The target is a DUF3885 domain-containing protein from Brucellaceae, possibly a single domain of it.

Target sequence: MRSTPFSQFWNSIYSGSLPLMYLLREEKRQQWVRFYALPEGKRYPSNVAEQQEVLERFNSIAAAIFNENEPLWLVSDTDTEKSATSKTLSFLRMGFKSSGIKTYFDNDGDKCKSRFLYKLDHWKSGAFDELFSLILHGKISGILFVNQKAQLFYVYDGGMDVILPDSLQLNHLKERFEQWRSPLLSGL

Starting minibinder, 65 residues: MITVDEYRRREIARHERFLERYEATYGGISDGHPYVSRDDKRRNPLKVARARRLIPRYRRLLGLA

Predicted structure:
Amino acid sequence: MRSTPFSQFWNSIYSGSLPLMYLLREEKRQQWVRFYALPEGKRYPSNVAEQQEVLERFNSIAAAIFNENEPLWLVSDTDTEKSATSKTLSFLRMGFKSSGIKTYFDNDGDKCKSRFLYKLDHWKSGAFDELFSLILHGKISGILFVNQKAQLFYVYDGGMDVILPDSLQLNHLKERFEQWRSPLLSGL
Amino acid sequence: MITVDEYRRREIARHERFLERYEATYGGISDGHPYVSRDDKRRNPLKVARARRLIPRYRRLLGLA
């Protein structure tokens, strides 16, 4: 990544790591938990009521982590292939800035290339419902939210990943929202 | 510096570990399940196809048939 306000911030809290949740959840497995967006392992809402439930779950988890008006970095990545240009343009229209393209190796040893996009914002319940809806319906890639306390909240089409440095806070979150956790032994 | 044969053996092992992890992680889970992200759904079939192509090719080149 190029030197940007985001990259300076990120390196201050997670030096040597990329802002990619699928990598971070393996690097920080003991600090990680997943929550589902709908009951019974359902990925996509079939009606307005289920869409409202997804948004309520997303906002409920985020509000349990972030304080009202707290500064947040929003981060996402897009493929560098020509077919991903529309997703990149969607982020730019929403006020995201490019942090450049990074080549890296994933956990299977495969070479990957991603464009990183970032935006500085503030937490407000309900304010991200449009972004959540775009993610849920596959219009844009998932978004990682990170605050100055290095607390991570990631939204994808089907659920949420959370990484908390404080194990007591993590355990409280797991207990409070136990009914939304994965039933799988892996926690995925 | 490694030999061509050692490179081939390492590639077999890497792809075999991926296939084992993929089956342990996604075996018996439908594509609609929230465990499988859109990114995983797109990337994993390509990785599976590549591993299934390269493992027997490298085994043949090593004389392991």
């Amino acid at each position: 990544m190029r030197s940007t306000p985001f990259s300076q911030f990120w390196n201050s809290i997670y030096s040597g790591s990329l802002p990619l949740m699928y990598l971070l959840r393996e690097e920080k497995r003991q600090q990680w938990v997943r929550f589902y967006a709908l009951p019974e392992g359902k990925r996509y809402p079939s009606n307005v009521a289920e869409q409202q439930e997804v948004l309520e779950r997303f906002n409920s988890i985020a509000a349990a982590i972030f304080n009202e008006n707290e500064p947040l970095w929003l981060v996402s990545d897009t493929d560098t292939e020509k077919s991903a240009t529309s997703k990149t343009l969607s982020f730019l229209r929403m006020g995201f800035k490019s942090s450049g393209i990074k080549t890296y190796f994933d956990n299977d040893g495969d070479k990957c290339k991603s464009r990183f996009l970032y935006k500085l914002d503030h937490w407000k319940s309900g304010a991200f419902d449009e972004l959540f809806s775009l993610i849920l319906h596959g219009k844009i890639s998932g978004i990682l939210f990170v605050n100055q306390k290095a607390q991570l909240f990631y939204v994808y089409d089907g659920g949420m990943d959370v990484i908390l440095p404080d194990s007591l806070q993590l355990n409280h979150l797991k207990e409070r929202f136990e009914q939304w956790r994965s039933p799988l032994l892996s926690g995925l | 510096m490694i030999t061509v044969d050692e490179y081939r053996r390492r590639e077999i092992a890497r792809h075999e570990r991926f296939l084992e992890r993929y089956e342990a992680t996604y075996g018996g889970i439908s594509d609609g399940h929230p465990y499988v992200s859109r990114d995983d759904k797109r990337r994993n079939p390509l990785k599976v196809a590549r591993a299934r192509r390269l493992i027997p090719r490298y085994r043949r080149l090593l004389g392991l048939a």

The site spans strands bearing the target's R34, Y36 and Y156, loops bearing G41, R43 and G158, a helix bearing Y22 and R25, and an acidic patch at D106, D108 and D110. The binder meets it with two helices and their connecting loop.

All structures and binding changes here are computed, not measured. Each mutant is made from, and compared with, the best design so far, called the template. Replacements are always in the binder.

## Mutant 1

What do G32D, H33F and P34D do in the binder's loop?

Prediction: The combination is neutral. P34 lies against target Y36, G41 and G158, whereas D34 only grazes the target, and F33 gives up the histidine's contact with target Y36. D32 finds no lasting partner. The contacts do not explain why these losses are tolerated.

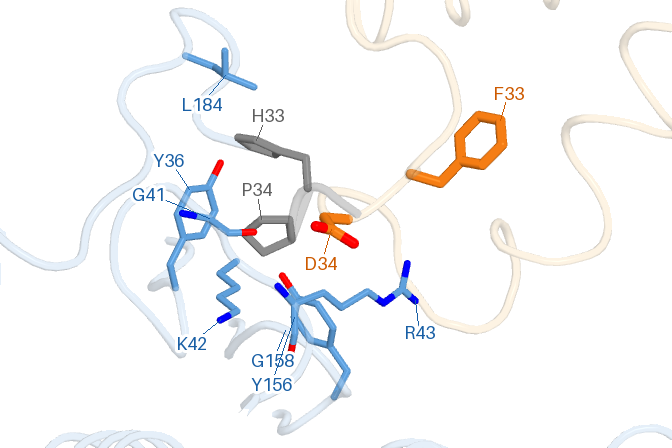
P34D and H33F near target Y36, G41 and R43, with old side chains gray, new ones orange and target residues blue. The close-ups each come from a single predicted structure, whose polar contacts are dashed; the text follows the consensus of the predictions, so the two can differ.

## Mutant 2

How does the second helix respond to R38G and D40E?

Prediction: This pair is beneficial and enters the template. G38 keeps a backbone hydrogen bond to target D157 but loses the arginine's salt bridge there and its bond to Y44. Where D40 hardly reaches target R25, E40 forms a salt bridge and rests on Y22. Glutamate's extra reach may outweigh the losses, though neither replacement is tested alone.

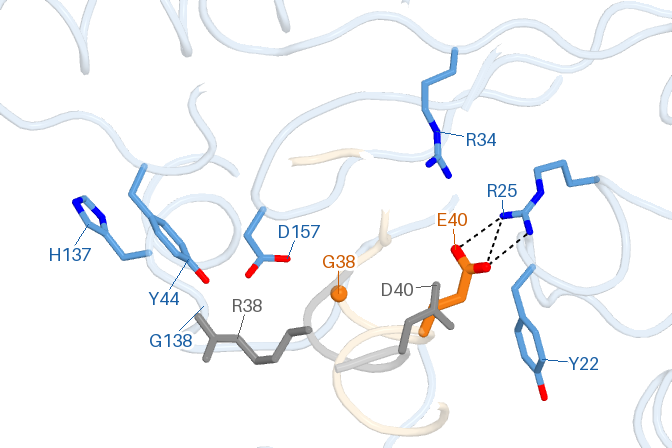
R38G and D40E with target Y22, R25, Y44 and D157.

## Mutant 3

What follows from P34T, V36Y and R43L?

Prediction: The effect is deleterious. T34 adds hydrogen bonds to target G41 and G158, and binder Y36 keeps the valine's backbone bond. In the second helix, L43 still touches target Y22 but cannot reproduce the arginine's salt bridge to D77 or hydrogen bond to S114, a plausible source of the penalty.

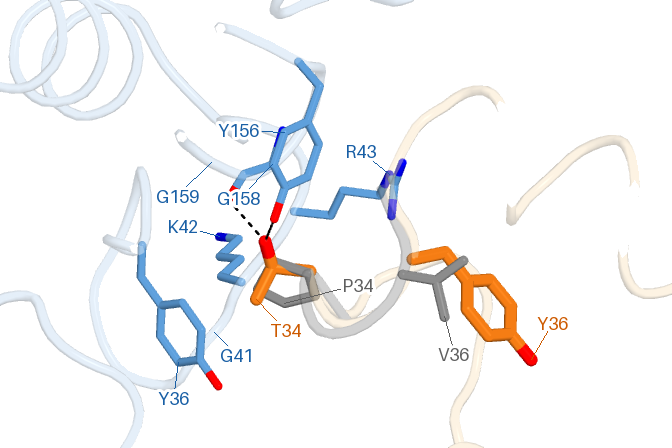
P34T and V36Y beside target G41, R43 and G158.

## Mutant 4

What happens with R14K in the first helix and P34F in the loop?

Prediction: They are strongly deleterious, and no reliable complex emerges. The template's R14 pairs with target D110 and hydrogen-bonds to the backbone of D108 and G109. Lysine may be unable to span these partners, or phenylalanine may crowd the proline's place against target Y36.

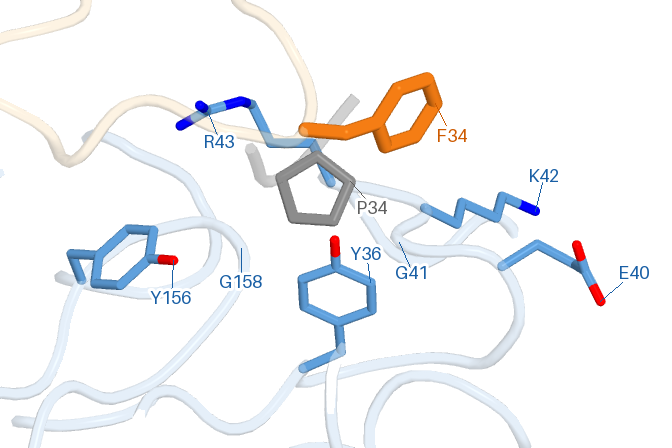
P34F near target Y36, G41 and G158.

## Mutant 5

How does the loop fare with G32D, P34A and V36I?

Prediction: The set is beneficial and is carried forward. A34 preserves the proline's packing and adds a backbone hydrogen bond to target G41, for which alanine, unlike proline, has an NH to offer. D32 bonds backbone to backbone with target R43, and I36 retains the valine's bond to that residue. Better main-chain pairing may underlie the gain.

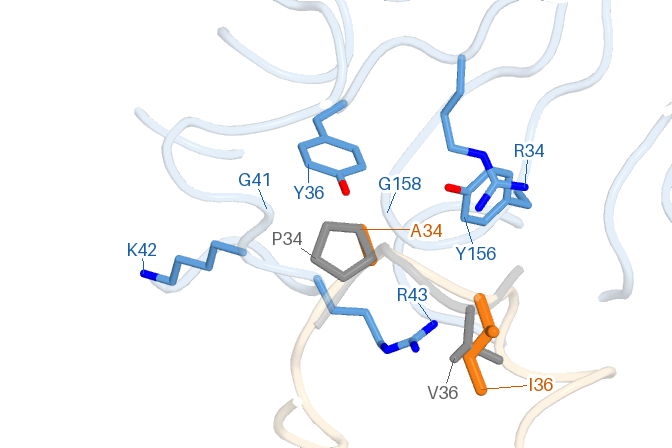
P34A and V36I with target Y36, G41 and R43.

## Mutant 6

What is the effect of A34I with R43V?

Prediction: It is strongly deleterious. I34 keeps the bond to target G41 but loses alanine's packing on Y36 and bond to Y156, suggesting that its branched side chain displaces the loop. V43 also loses the arginine's contact with target Y22, so either replacement could be responsible.

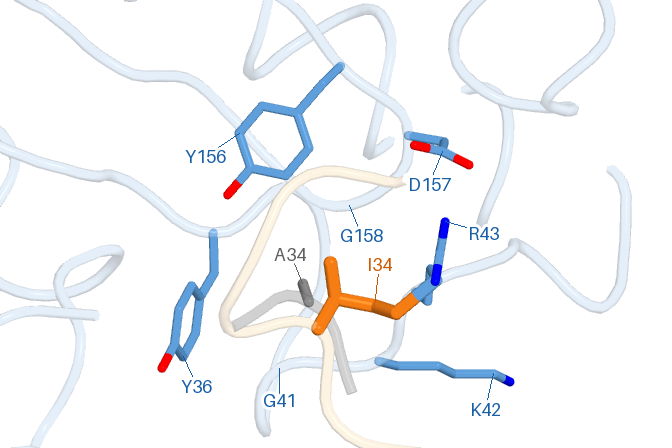
A34I among target Y36, G41, Y156 and G158.

## Mutant 7

What if the same positions take A34M and R43M?

Prediction: These too are strongly deleterious. M34 packs against target Y156 but drops the backbone bond to it, and M43 has no steady hold on target Y22. Binder H33 loses its hydrogen bonds, as in the previous mutant, hinting that flexible bulk also unsettles the loop.

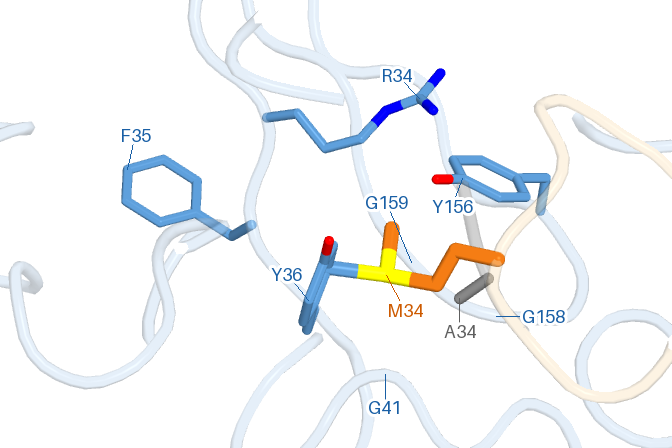
A34M beside target Y36, Y156 and G158.

## Mutant 8

What comes of D31E in the loop and D39M in the second helix?

Prediction: The outcome is neutral. E31 gains a backbone bond to target R43, and M39 rests on target Y22 where aspartate touched S141. Binder R43 picks up polar contacts while G38 loses its bond to target D157, so the changes may cancel.

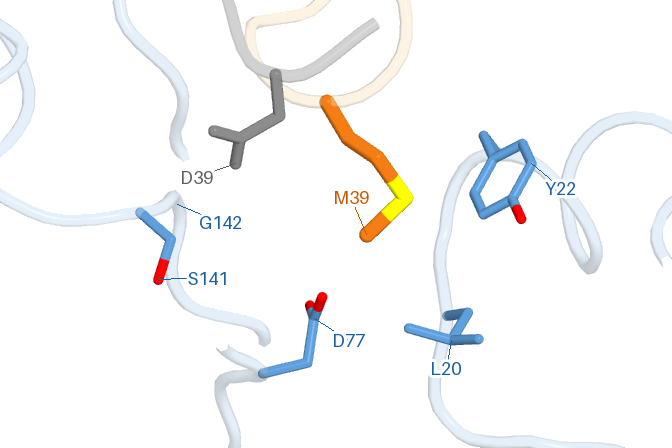
D39M near target Y22, D77 and S141.

## Mutant 9

How do R21Q, A34M and R50V affect the interface?

Prediction: Together they are strongly deleterious. Q21 and V50, one in each helix, forfeit salt bridges to target D108 and D110 respectively. M34 again lacks the bond to target Y156. Lost charge pairing and a crowded loop could both contribute.

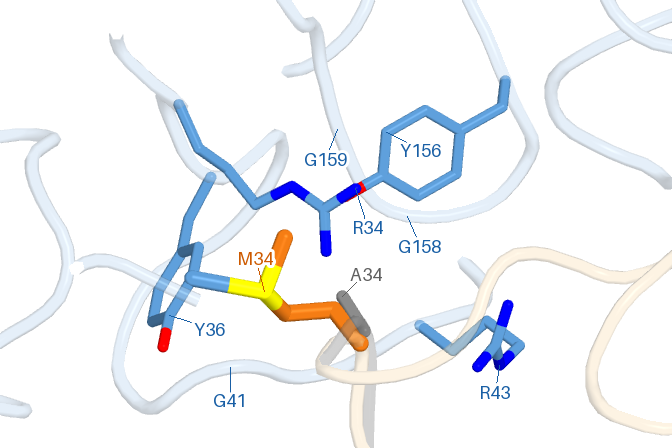
A34M with target Y36, G41 and Y156.

## Mutant 10

Where do the loop replacements D31P and I36V lead?

Prediction: They are neutral. P31 makes a backbone bond to target R43, which aspartate only brushes, and V36 bonds to it just as isoleucine does. These main-chain contacts seem to depend little on the side chain.

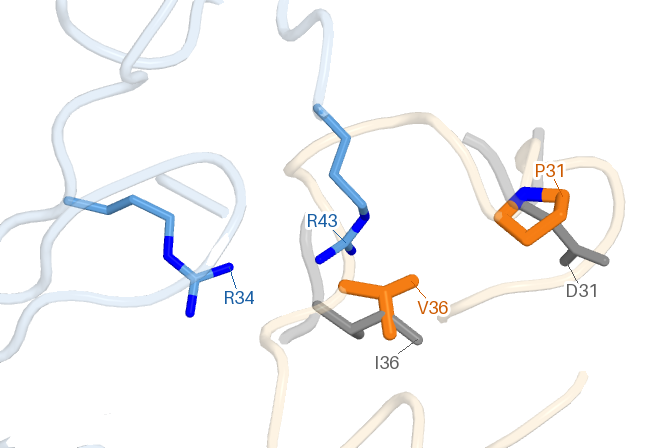
I36V and D31P near target R34 and R43.

## Mutant 11

What do R14L, Y26K and R50P do to the helices' contacts?

Prediction: The mutant is strongly deleterious, with its placement on the target left uncertain. Both arginines pair with target D110 in the template, while Y26 only skims R25 and L188. Removing those charges probably weakens the attraction, and proline may also distort the second helix.

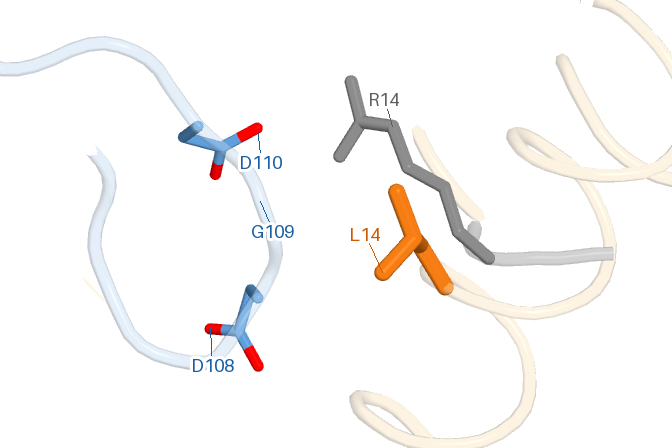
R14L by target D108, G109 and D110.

## Mutant 12

What results from H33S and Y35A in the loop?

Prediction: The pair is beneficial and joins the template. S33 keeps the backbone bond to target R43 while shedding the histidine's contacts with target Y36, E40 and G41. A35 keeps the bond to target R34 and now touches L188, as does binder Y26. Smaller side chains may let the loop settle more comfortably.

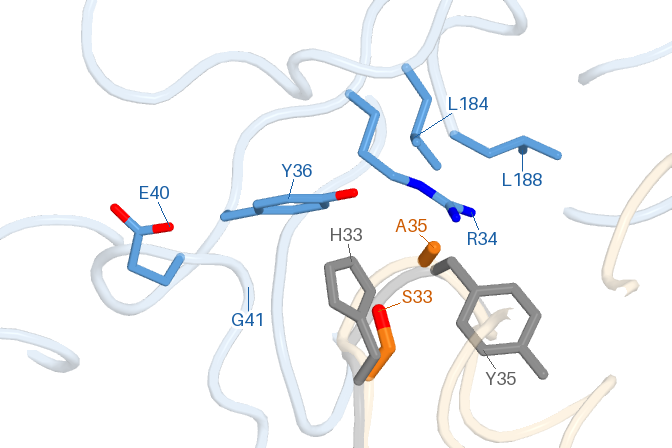
Y35A and H33S with target R34, Y36 and L188.

## Mutant 13

How do R14Y and A34N compare with the template?

Prediction: They are strongly deleterious. Y14 hydrogen-bonds to target D110 but loses the arginine's salt bridge and its bond to the D108 backbone. N34 adds bonds to the target backbone at L38, K42 and G158, yet binder A35 leaves target L188. Extra hydrogen bonds apparently cannot offset the lost charge or a shifted loop.

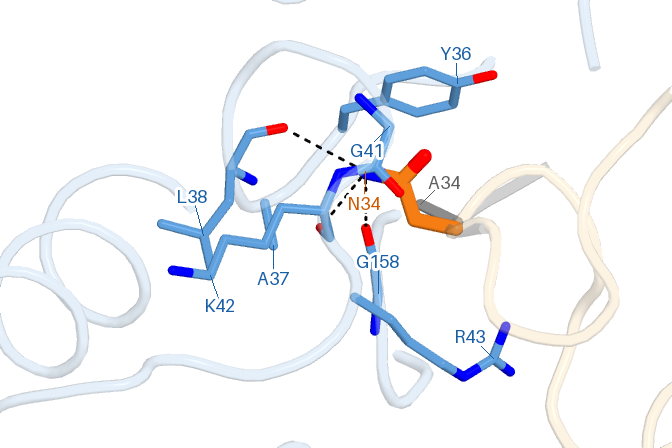
A34N among target L38, G41, K42 and G158.

## Mutant 14

What happens when the second helix takes K41T and R43F?

Prediction: The change is strongly deleterious, and no binding arrangement can be trusted. The template's K41 sits near the like charge of target R43 but also packs against it and bonds to Y44. Binder R43 hydrogen-bonds to target Y22, which phenylalanine cannot do. Either loss may matter.

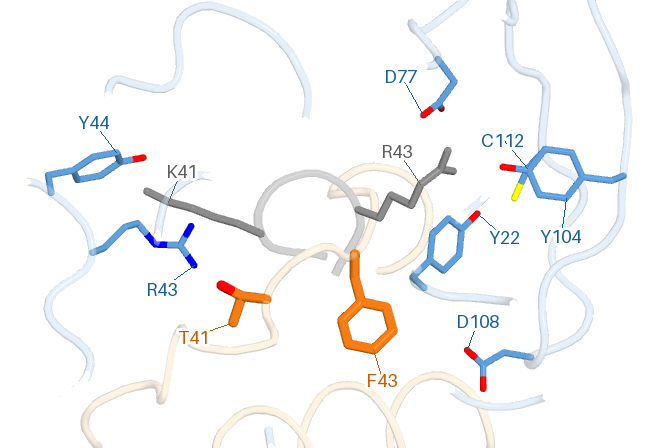
K41T and R43F, laid onto the template's pose, near target Y22, R43 and Y44.

## Mutant 15

What do F18Y, G38A and K47Y bring?

Prediction: Their joint effect is strongly deleterious. Y18 lies on target D108 as phenylalanine does, and A38, like glycine, makes little contact. K47 is the likeliest cause: its salt bridges to target D106, D108 and D110 give way to an uncharged tyrosine that bonds to D106 and leans on D110.

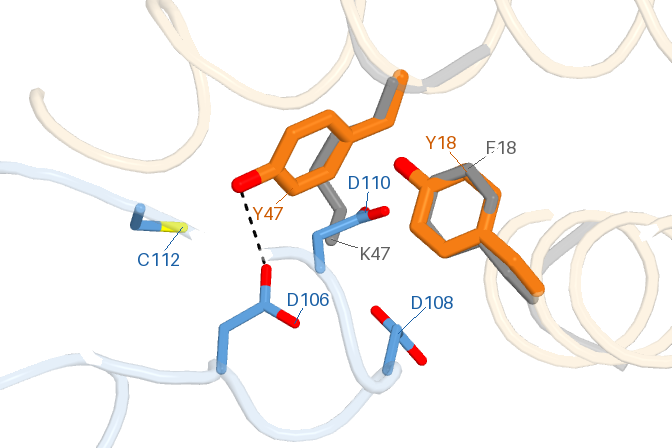
K47Y and F18Y at target D106, D108 and D110.

## Mutant 16

How does the binder take A34G, E40D and R43H?

Prediction: This combination is neutral. G34 loses alanine's packing but keeps the backbone bonds to target G41 and Y156. D40 leaves target Y22 yet still pairs with R25, and H43 stays against Y22 without the hydrogen bond. New backbone bonds from binder D31 and D32 to target R43 may compensate.

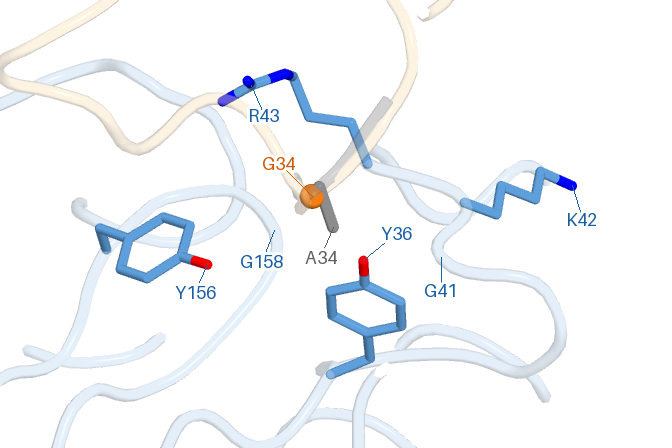
A34G beside target Y36, G41 and Y156.

## What the target wants

The best design is mutant 12, combining G32D, H33S, P34A, Y35A, V36I, R38G and D40E. It is predicted to bind far better than the start, with a confidently modelled interface.

Final sequence: MITVDEYRRREIARHERFLERYEATYGGISDDSAAISGDEKRRNPLKVARARRLIPRYRRLLGLA

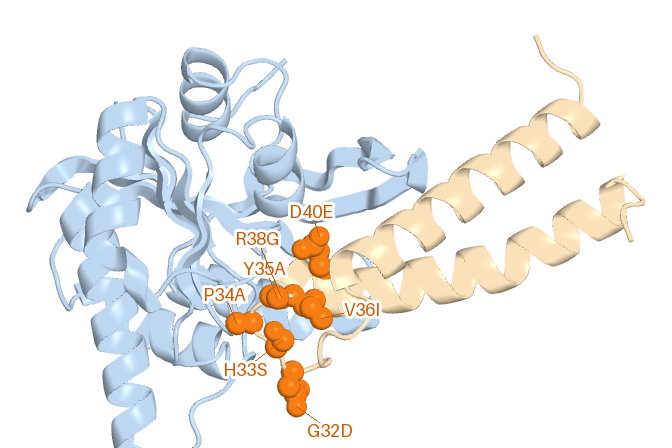
The final complex, target pale blue and binder pale orange, with side chains that differ from the start as orange spheres.

Because replacements come in groups, individual preferences are inferences. The predictions favor positive side chains facing the target's D106, D108 and D110, especially binder R14 and K47, supported by R21. Every mutant that replaces one of these fares much worse, even with lysine at 14.

In the loop, they favor small residues at binder positions 33 to 35, whose backbone bonds to target R34, G41, R43 and Y156. Alanine suits 34, and glycine is tolerated. Larger replacements there accompany losses, except aspartate, which largely withdraws from the surface. Valine and isoleucine both serve at 36.

In the second helix, the predictions favor an acid at 40 to meet target R25, and arginine or possibly histidine at 43 against target Y22. They argue against nonpolar replacements at 43, bulk at 34, and trading salt bridges at the acidic patch for uncharged contacts.